Student: The target is the integration host factor-like helix-two turn-helix domain-containing protein from Collinsella.

Target sequence: MPLPKRTSEQRQLDLAAAAAVRQARKNIKRDLKEGRIDLEHAIALPVMRRVRVRDLIRALPGVGEVATDEVMTRLSIAENRRVQGLGANQLAGLLEWWDGRQKK

Starting nanobody: QVQLVESGGGSVQAGGSLRLSCAASGQTSFLDAMGWFRQAPGKEREGVAALNTKDGSTYYADSVKGRFTVSLDNAKNTVYLQMNSLKPEDTALYYCAAKSGFDSGNWEPAFWYYWGQGTQVTVSA

Folding the sequences together gives this model.
Amino acid sequence: MPLPKRTSEQRQLDLAAAAAVRQARKNIKRDLKEGRIDLEHAIALPVMRRVRVRDLIRALPGVGEVATDEVMTRLSIAENRRVQGLGANQLAGLLEWWDGRQKK
Amino acid sequence: QVQLVESGGGSVQAGGSLRLSCAASGQTSFLDAMGWFRQAPGKEREGVAALNTKDGSTYYADSVKGRFTVSLDNAKNTVYLQMNSLKPEDTALYYCAAKSGFDSGNWEPAFWYYWGQGTQVTVSA
Repeated sequence: MPLPKRTSEQRQLDLAAAAAVRQARKNIKRDLKEGRIDLEHAIALPVMRRVRVRDLIRALPGVGEVATDEVMTRLSIAENRRVQGLGANQLAGLLEWWDGRQKK
Repeated sequence: QVQLVESGGGSVQAGGSLRLSCAASGQTSFLDAMGWFRQAPGKEREGVAALNTKDGSTYYADSVKGRFTVSLDNAKNTVYLQMNSLKPEDTALYYCAAKSGFDSGNWEPAFWYYWGQGTQVTVSA
């Protein structure tokens, strides 16, 4: 679903206390690490839009620095890229990579 | 994964009552907050009621205090919204929501990350 760059959810986050936003991101990354939320769901959350893609990938269960470096390089995702800056092909590739990894 | 499925929506006349249910499935033991939001046509999604699953505290929007009650059945992993004395302005698509982490009672939808599909409540005059 195409949305403006700044949705009503993003306005809410821009006004929220920075500590509350940081805690929410920490909780989501923990839930990713523990397999409680899937990547496709987490990456679509408004609170995650300004998180670095590297940090999100690293939070996935069983994914270390090497695997993170490899997928980011393969998909031409810059090291400092934030979730909101992912191109459609990069996002699709990332989700396909993760889906393939889970089926092993 | 956590999935939320709402039920119990429908049409009633003003003054009537409805009870919404939201069944949570999957790894639900880490959910610290569950609640209800609603979105009327042309309006932004707003918080209605929320419950801290660990200490049982409840929170309500001013517009529904005294009329709506949120509750949790831990054995069924189901949260309920009892809606009494319904008014036409309560007409909306009602969503169940949940999250992990402390800040239960936060009304901003952006902080909630497990969402149901929504169930329609229509209150006619």

All structures and binding outcomes here are computational predictions, and none comes from an assay.

What do S100K and E108D do in the nanobody's CDR3, numbering each chain sequentially?

Tutor: This mutant is expected to be a much weaker binder. Binder S100 starts out hydrogen-bonded to target R30 and D31, while E108 only grazes target Q12. The mutant has no reliable pose. Lysine removes the small hydroxyl and puts a positive charge near an arginine, a plausible problem, though the substitutions aren't separated. The starting design remains the baseline.

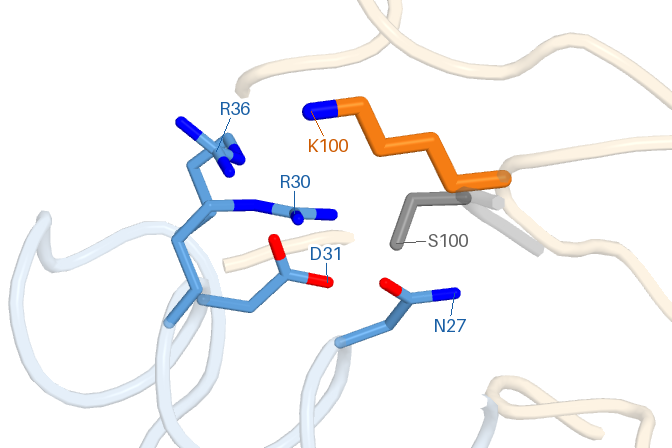
S100K near target N27, R30, D31 and R36, with the old side chain gray, the new one orange and target residues blue. The close-ups each come from a single predicted structure, whose polar contacts are dashed; the discussion ignores those that don't recur across predictions.

Student: What about F30R, in CDR1?

Tutor: It is predicted to diminish binding. The binder's F30 rests against target D31 and R36, and with arginine there the placement becomes uncertain. Arginine might pair with the aspartate, but it gives up the ring and brings like charges together.

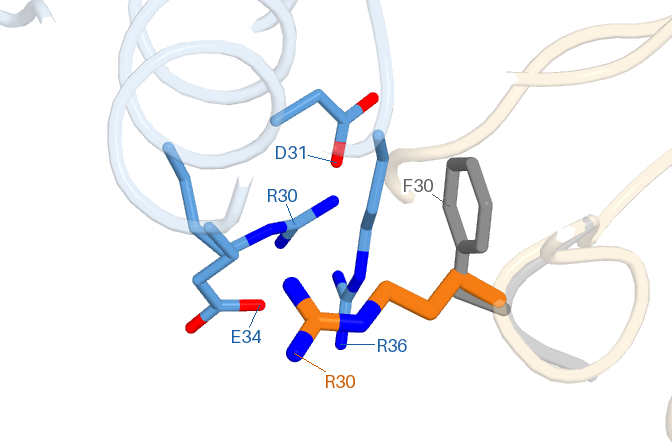
F30R laid onto the baseline pose, near target R30, D31, E34 and R36.

Student: And D55S in CDR2, with K99L and A110L in CDR3?

Tutor: Together they are predicted to boost binding greatly. Binder A110 touches target L13 and makes a backbone hydrogen bond to target Q12, whereas L110 lies against target P46 and V47. That nonpolar patch suits leucine, which may outweigh the losses: the hydrogen bonds from Q1 to the target D38 backbone and from S100 to target D31, and Y113's contact with target L45. Positions 55 and 99 make no lasting contact before or after, but could help indirectly. All three substitutions enter the baseline.

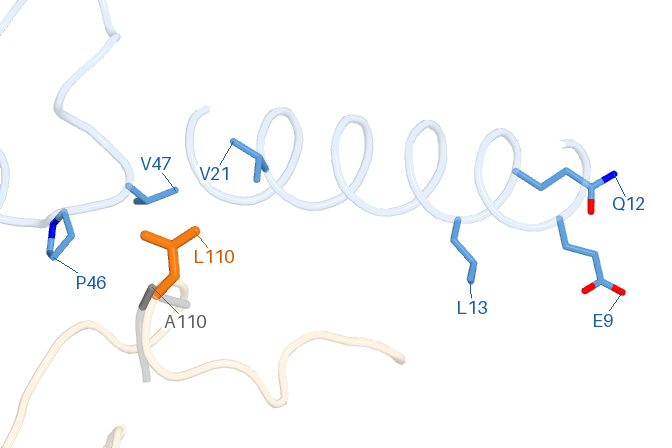
A110L with target E9, Q12, L13, V21, P46 and V47.

Student: How do F30R, S100N and Y114R fare on that baseline?

Tutor: They are computed to be strongly unfavorable. In the baseline, F30 meets target D31 and R36, S100 hydrogen-bonds to target R30, and CDR3's Y114 leans on target I37 and H41. The mutant can't be placed with confidence, so repulsion between the added arginines and the target's own is only a guess.

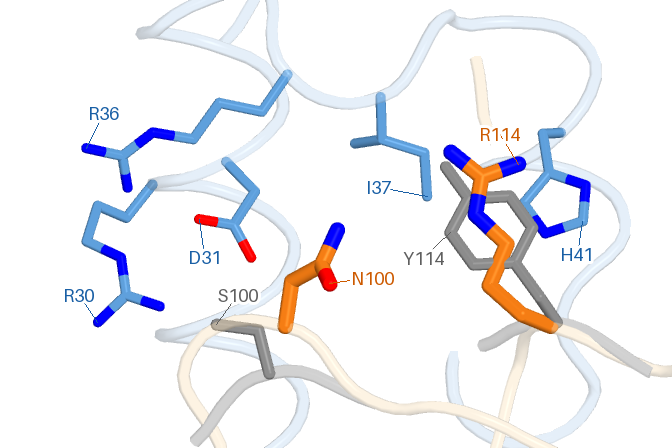
Y114R and S100N laid onto the baseline pose, near target R30, D31, R36, I37 and H41.

Student: What does F30T do alone?

Tutor: It is expected to make a weaker binder. Threonine loses target D31 and only brushes R36, presumably lacking the ring's reach and flat surface. The pose shifts: S100 trades its hydrogen bond to target R30 for one to the target R36 backbone, G101's backbone picks up target R30, and L110 leaves target P46 and V47 for A20.

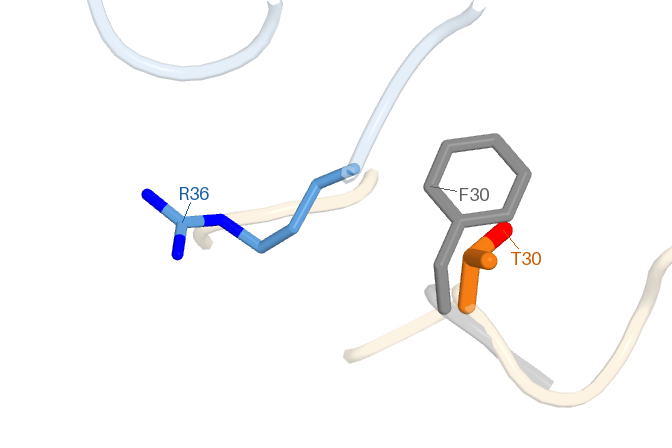
F30T beside target R36, with the baseline binder laid onto the new pose.

Student: Suppose F30H comes with F111M and Y114Q?

Tutor: That is predicted to diminish binding sharply, and no dependable pose emerges. F111, in CDR3, normally covers target A20, V21 and A24, small nonpolar side chains that leave room for a ring against their helix. Methionine is nonpolar but flexible, and the other two substitutions put more polar groups where rings meet target R36 and I37. Any of them could contribute.

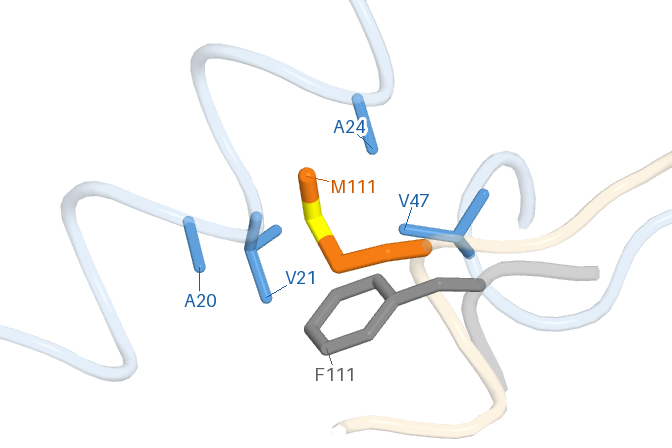
F111M with target A20, V21 and A24.

Student: What happens with A33G in CDR1 and G105L in CDR3?

Tutor: The pair is computed to be favorable and joins the baseline. Neither position holds a steady contact with the target before or after, so contacts don't explain the gain. Adding one glycine and removing another might alter which shapes the loops prefer.

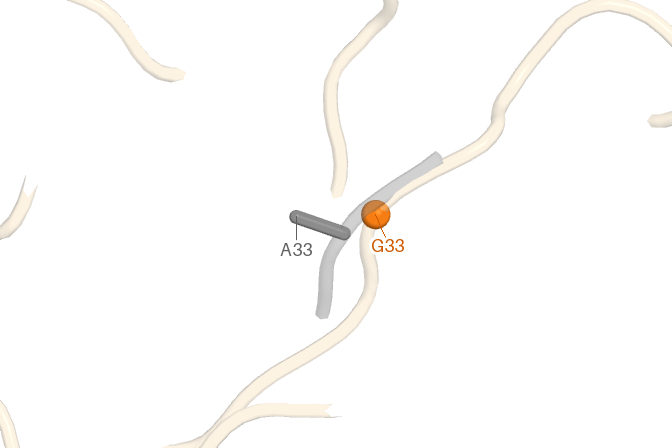
A33G, with no target residue close enough to be drawn.

Student: And S55D with E108L and P109A?

Tutor: This mutant is expected to be a weaker binder. None of the original residues steadily touches the target, and of the new ones only A109 skims target A20. The binder nevertheless moves, losing the hydrogen bonds from Q1 to target D38 and S100 to target R30, along with L110's contact with target P46. Binder Q1, Q27 and F30 now meet target H41. Removing proline may loosen the neighboring stretch of CDR3.

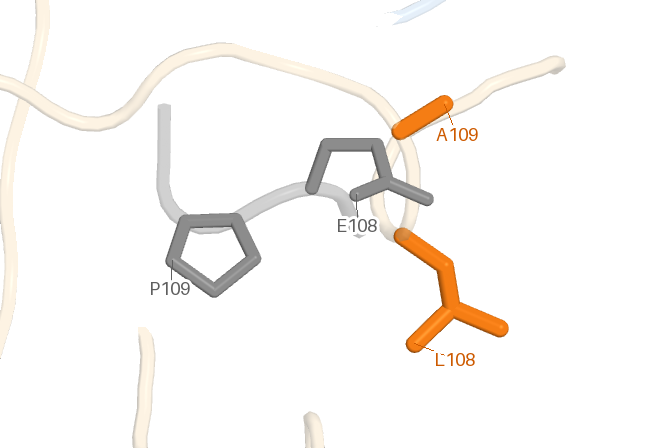
P109A and E108L, with the baseline binder laid onto the new pose and no target residue close enough to be drawn.

Student: How about F30N and Y114D?

Tutor: They are predicted to diminish binding greatly. F30 lies against target D31, R36 and I37 in this baseline, while asparagine hardly reaches R36. D114 hydrogen-bonds to target H41 but gives up tyrosine's packing there and on target I37. The pose changes too, separating S100 from target R30 and L110 from target P46. A new hydrogen bond seems poor compensation for the lost rings.

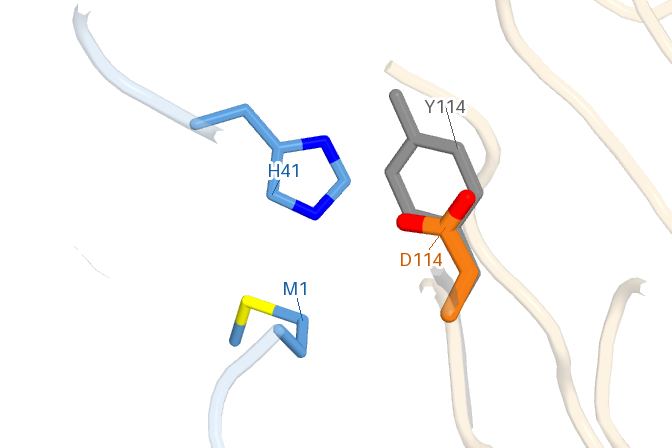
Y114D near target M1 and H41, with the baseline binder laid onto the new pose.

Student: What of F111M paired with Y114E?

Tutor: That is computed to be highly unfavorable, with no trustworthy pose. It removes the rings covering target A20, V21 and A24 and target I37 and H41. Flexible chains probably fit those surfaces less well, and glutamate is costly to shield from water.

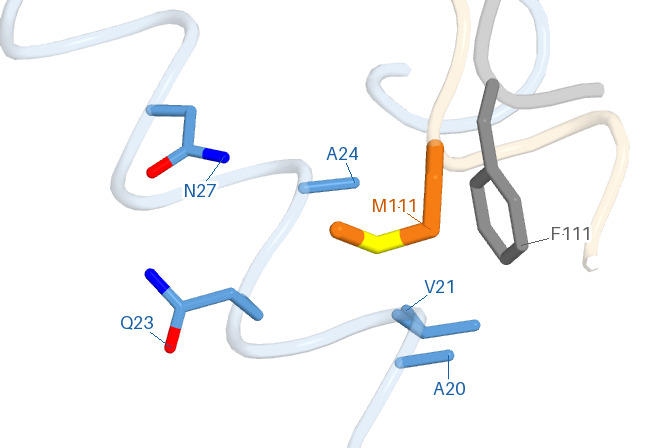
F111M with target A20, V21, Q23, A24 and N27.

Student: And F30L, G101N and F111V?

Tutor: A much weaker binder is expected. Leucine and valine keep the phenylalanines' nonpolar character but offer less surface to the target's R36 region and A20 helix. Asparagine adds bulk where CDR3's G101 just grazes target N27. With the mutant's pose unresolved, lost packing and crowding both remain possible.

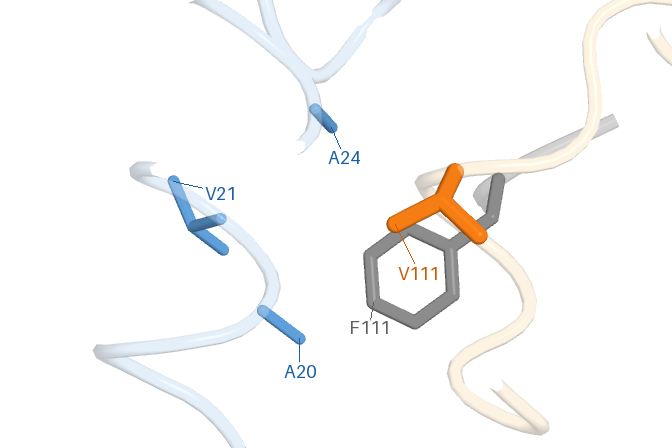
F111V with target A20, V21 and A24.

Student: What about F111R, Y113L and Y114N, all in CDR3?

Tutor: They are predicted to diminish binding severely. Y113 ordinarily sits against target I28, hydrogen-bonds to target D31, and uses its backbone to bond with target H41. Leucine can't supply that side-chain hydrogen bond. Meanwhile, F111R brings charge to a nonpolar patch and Y114N removes the ring beside target I37. No convincing pose remains to show which matters most.

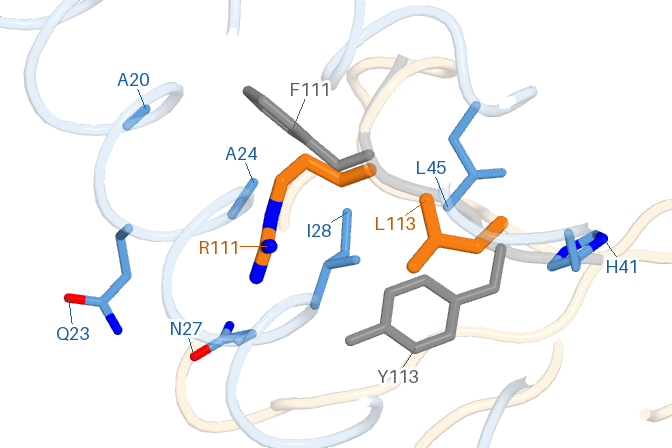
Y113L and F111R laid onto the baseline pose, near target A20, Q23, A24, N27, I28, H41 and L45.

Student: What does N106L do in that loop?

Tutor: It is expected to give a stronger binder, and becomes part of the baseline. Asparagine has no persistent contact, whereas leucine settles against target A20, apparently extending the nonpolar interface. G101 also gains a backbone hydrogen bond to target N27, and F111 reaches target V47, although Q1's bond to target D38 and L110's contact with target P46 disappear. Here the gain belongs to a single substitution.

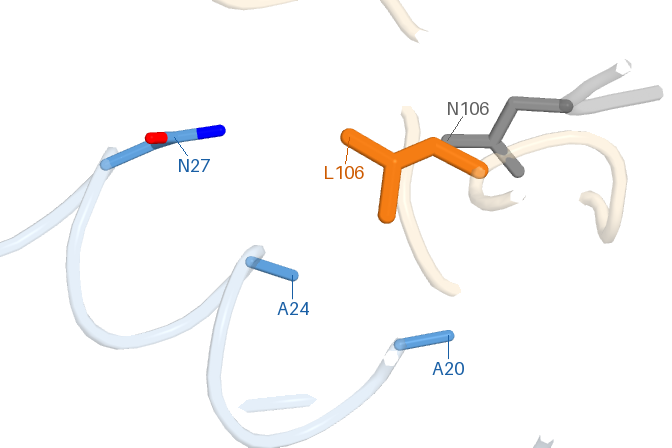
N106L with target A20, A24 and N27.

Student: How do F30D and Y114H compare with that?

Tutor: They are computed to be very unfavorable. Binder D30 keeps contact with target R36 and even forms a salt bridge with it, but loses the packing on target D31, whose negative charge may repel it. H114 only brushes target R36 and H41, where tyrosine rests against H41. The charge pair apparently can't make up for the lost packing.

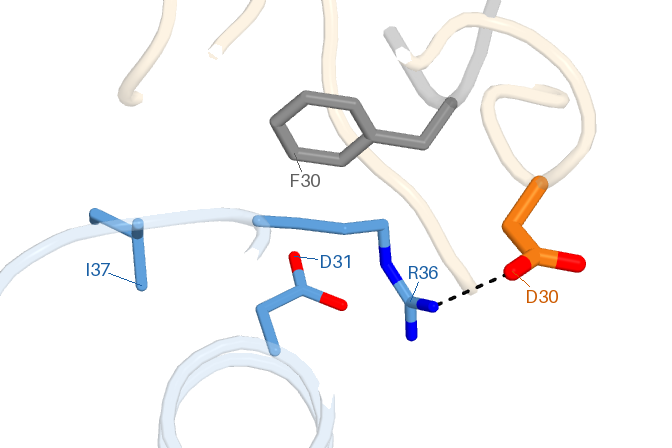
F30D with target D31, R36 and I37.

Student: And F30I with L99G and L105D?

Tutor: This mutant is expected to be a far weaker binder. Isoleucine retains target R36 but not D31, position 99 still has no steady contact, and D105 loses leucine's light touch on target A16 and A20. The pose shifts, with binder E108 and L110 replacing L106 and F111 on target A20, and G101's bond to target N27 breaks. A changed CDR3 shape may add to the cost of losing the ring.

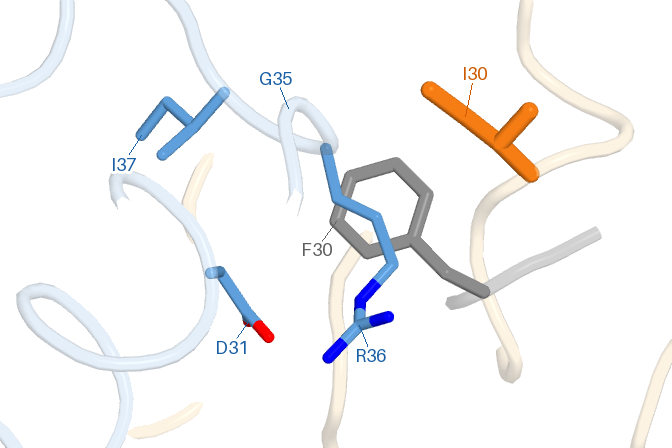
F30I with target D31, G35, R36 and I37.

Student: What about F111L by itself?

Tutor: It is predicted to diminish binding greatly. Phenylalanine spans target A20, V21, A24 and V47, while leucine keeps only A20, and G101's bond to target N27 goes as well. This suggests that being nonpolar isn't enough here, and that the broad ring is needed to bridge the two helical segments.

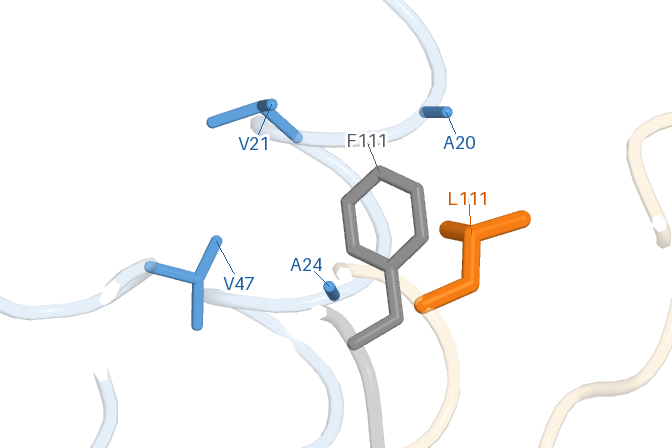
F111L with target A20, V21, A24 and V47.

Student: What follows from F30V, G101P and Y114D?

Tutor: The combination is computed to be strongly unfavorable, and its pose is uncertain. It removes the rings against target D31, R36 and H41. Proline also restricts the backbone and lacks an amide hydrogen, so it could disrupt the bond G101 makes to target N27.

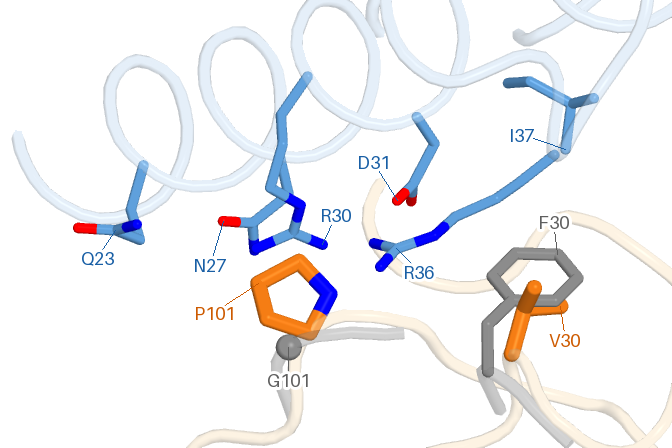
G101P and F30V laid onto the baseline pose, near target Q23, N27, R30, D31, R36 and I37.

Student: And D32N in CDR1, with L105D and L106D?

Tutor: A much weaker binder is expected. Position 32 has no steady contact either way. D105 loses its slight touch on the target helix, D106 barely reaches target A20, and G101's bond to target N27 is lost, though L110 regains target P46 and Y114 regains target I37. Aspartates probably suit this alanine-rich surface poorly.

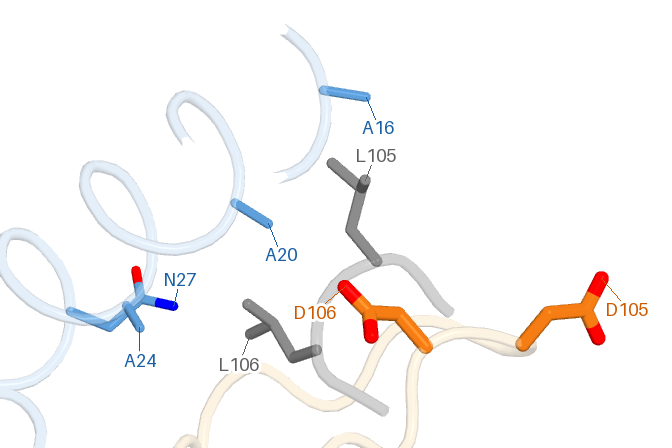
L106D and L105D with target A16, A20, A24 and N27.

Student: Which design comes out best overall?

Tutor: The baseline carrying A33G, D55S, K99L, G105L, N106L and A110L. It is expected to be a much stronger binder than the start, and its interface is modelled with confidence.

Its sequence: QVQLVESGGGSVQAGGSLRLSCAASGQTSFLDGMGWFRQAPGKEREGVAALNTKSGSTYYADSVKGRFTVSLDNAKNTVYLQMNSLKPEDTALYYCAALSGFDSLLWEPLFWYYWGQGTQVTVSA

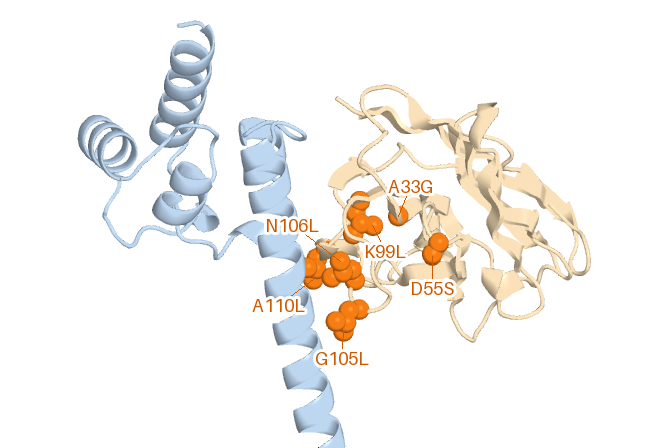
The whole final complex, with the target pale blue, the binder pale orange and side chains that differ from the start as orange spheres.

Student: So what does this target want from a binder?

Tutor: The predictions favor aromatic rings supported by leucines. Single substitutions make the clearest case for phenylalanine at binder position 111, across target A20, V21, A24 and V47, for phenylalanine at 30, against target D31 and R36, and for leucine at 106, on target A20.

They also favor L110 on target V47, Y113 against target I28 with hydrogen bonds to D31 and H41, and Y114 on target H41. Small residues appear to suit 100 and 101, where serine bonds to target R30 and glycine's backbone to target N27. These preferences are less certain, because those positions change only alongside others.

The predictions argue against shrinking or replacing the rings, even for a new salt bridge or hydrogen bond, against adding bulk at 100 or 101, and against placing charges along the target's alanine-rich helix.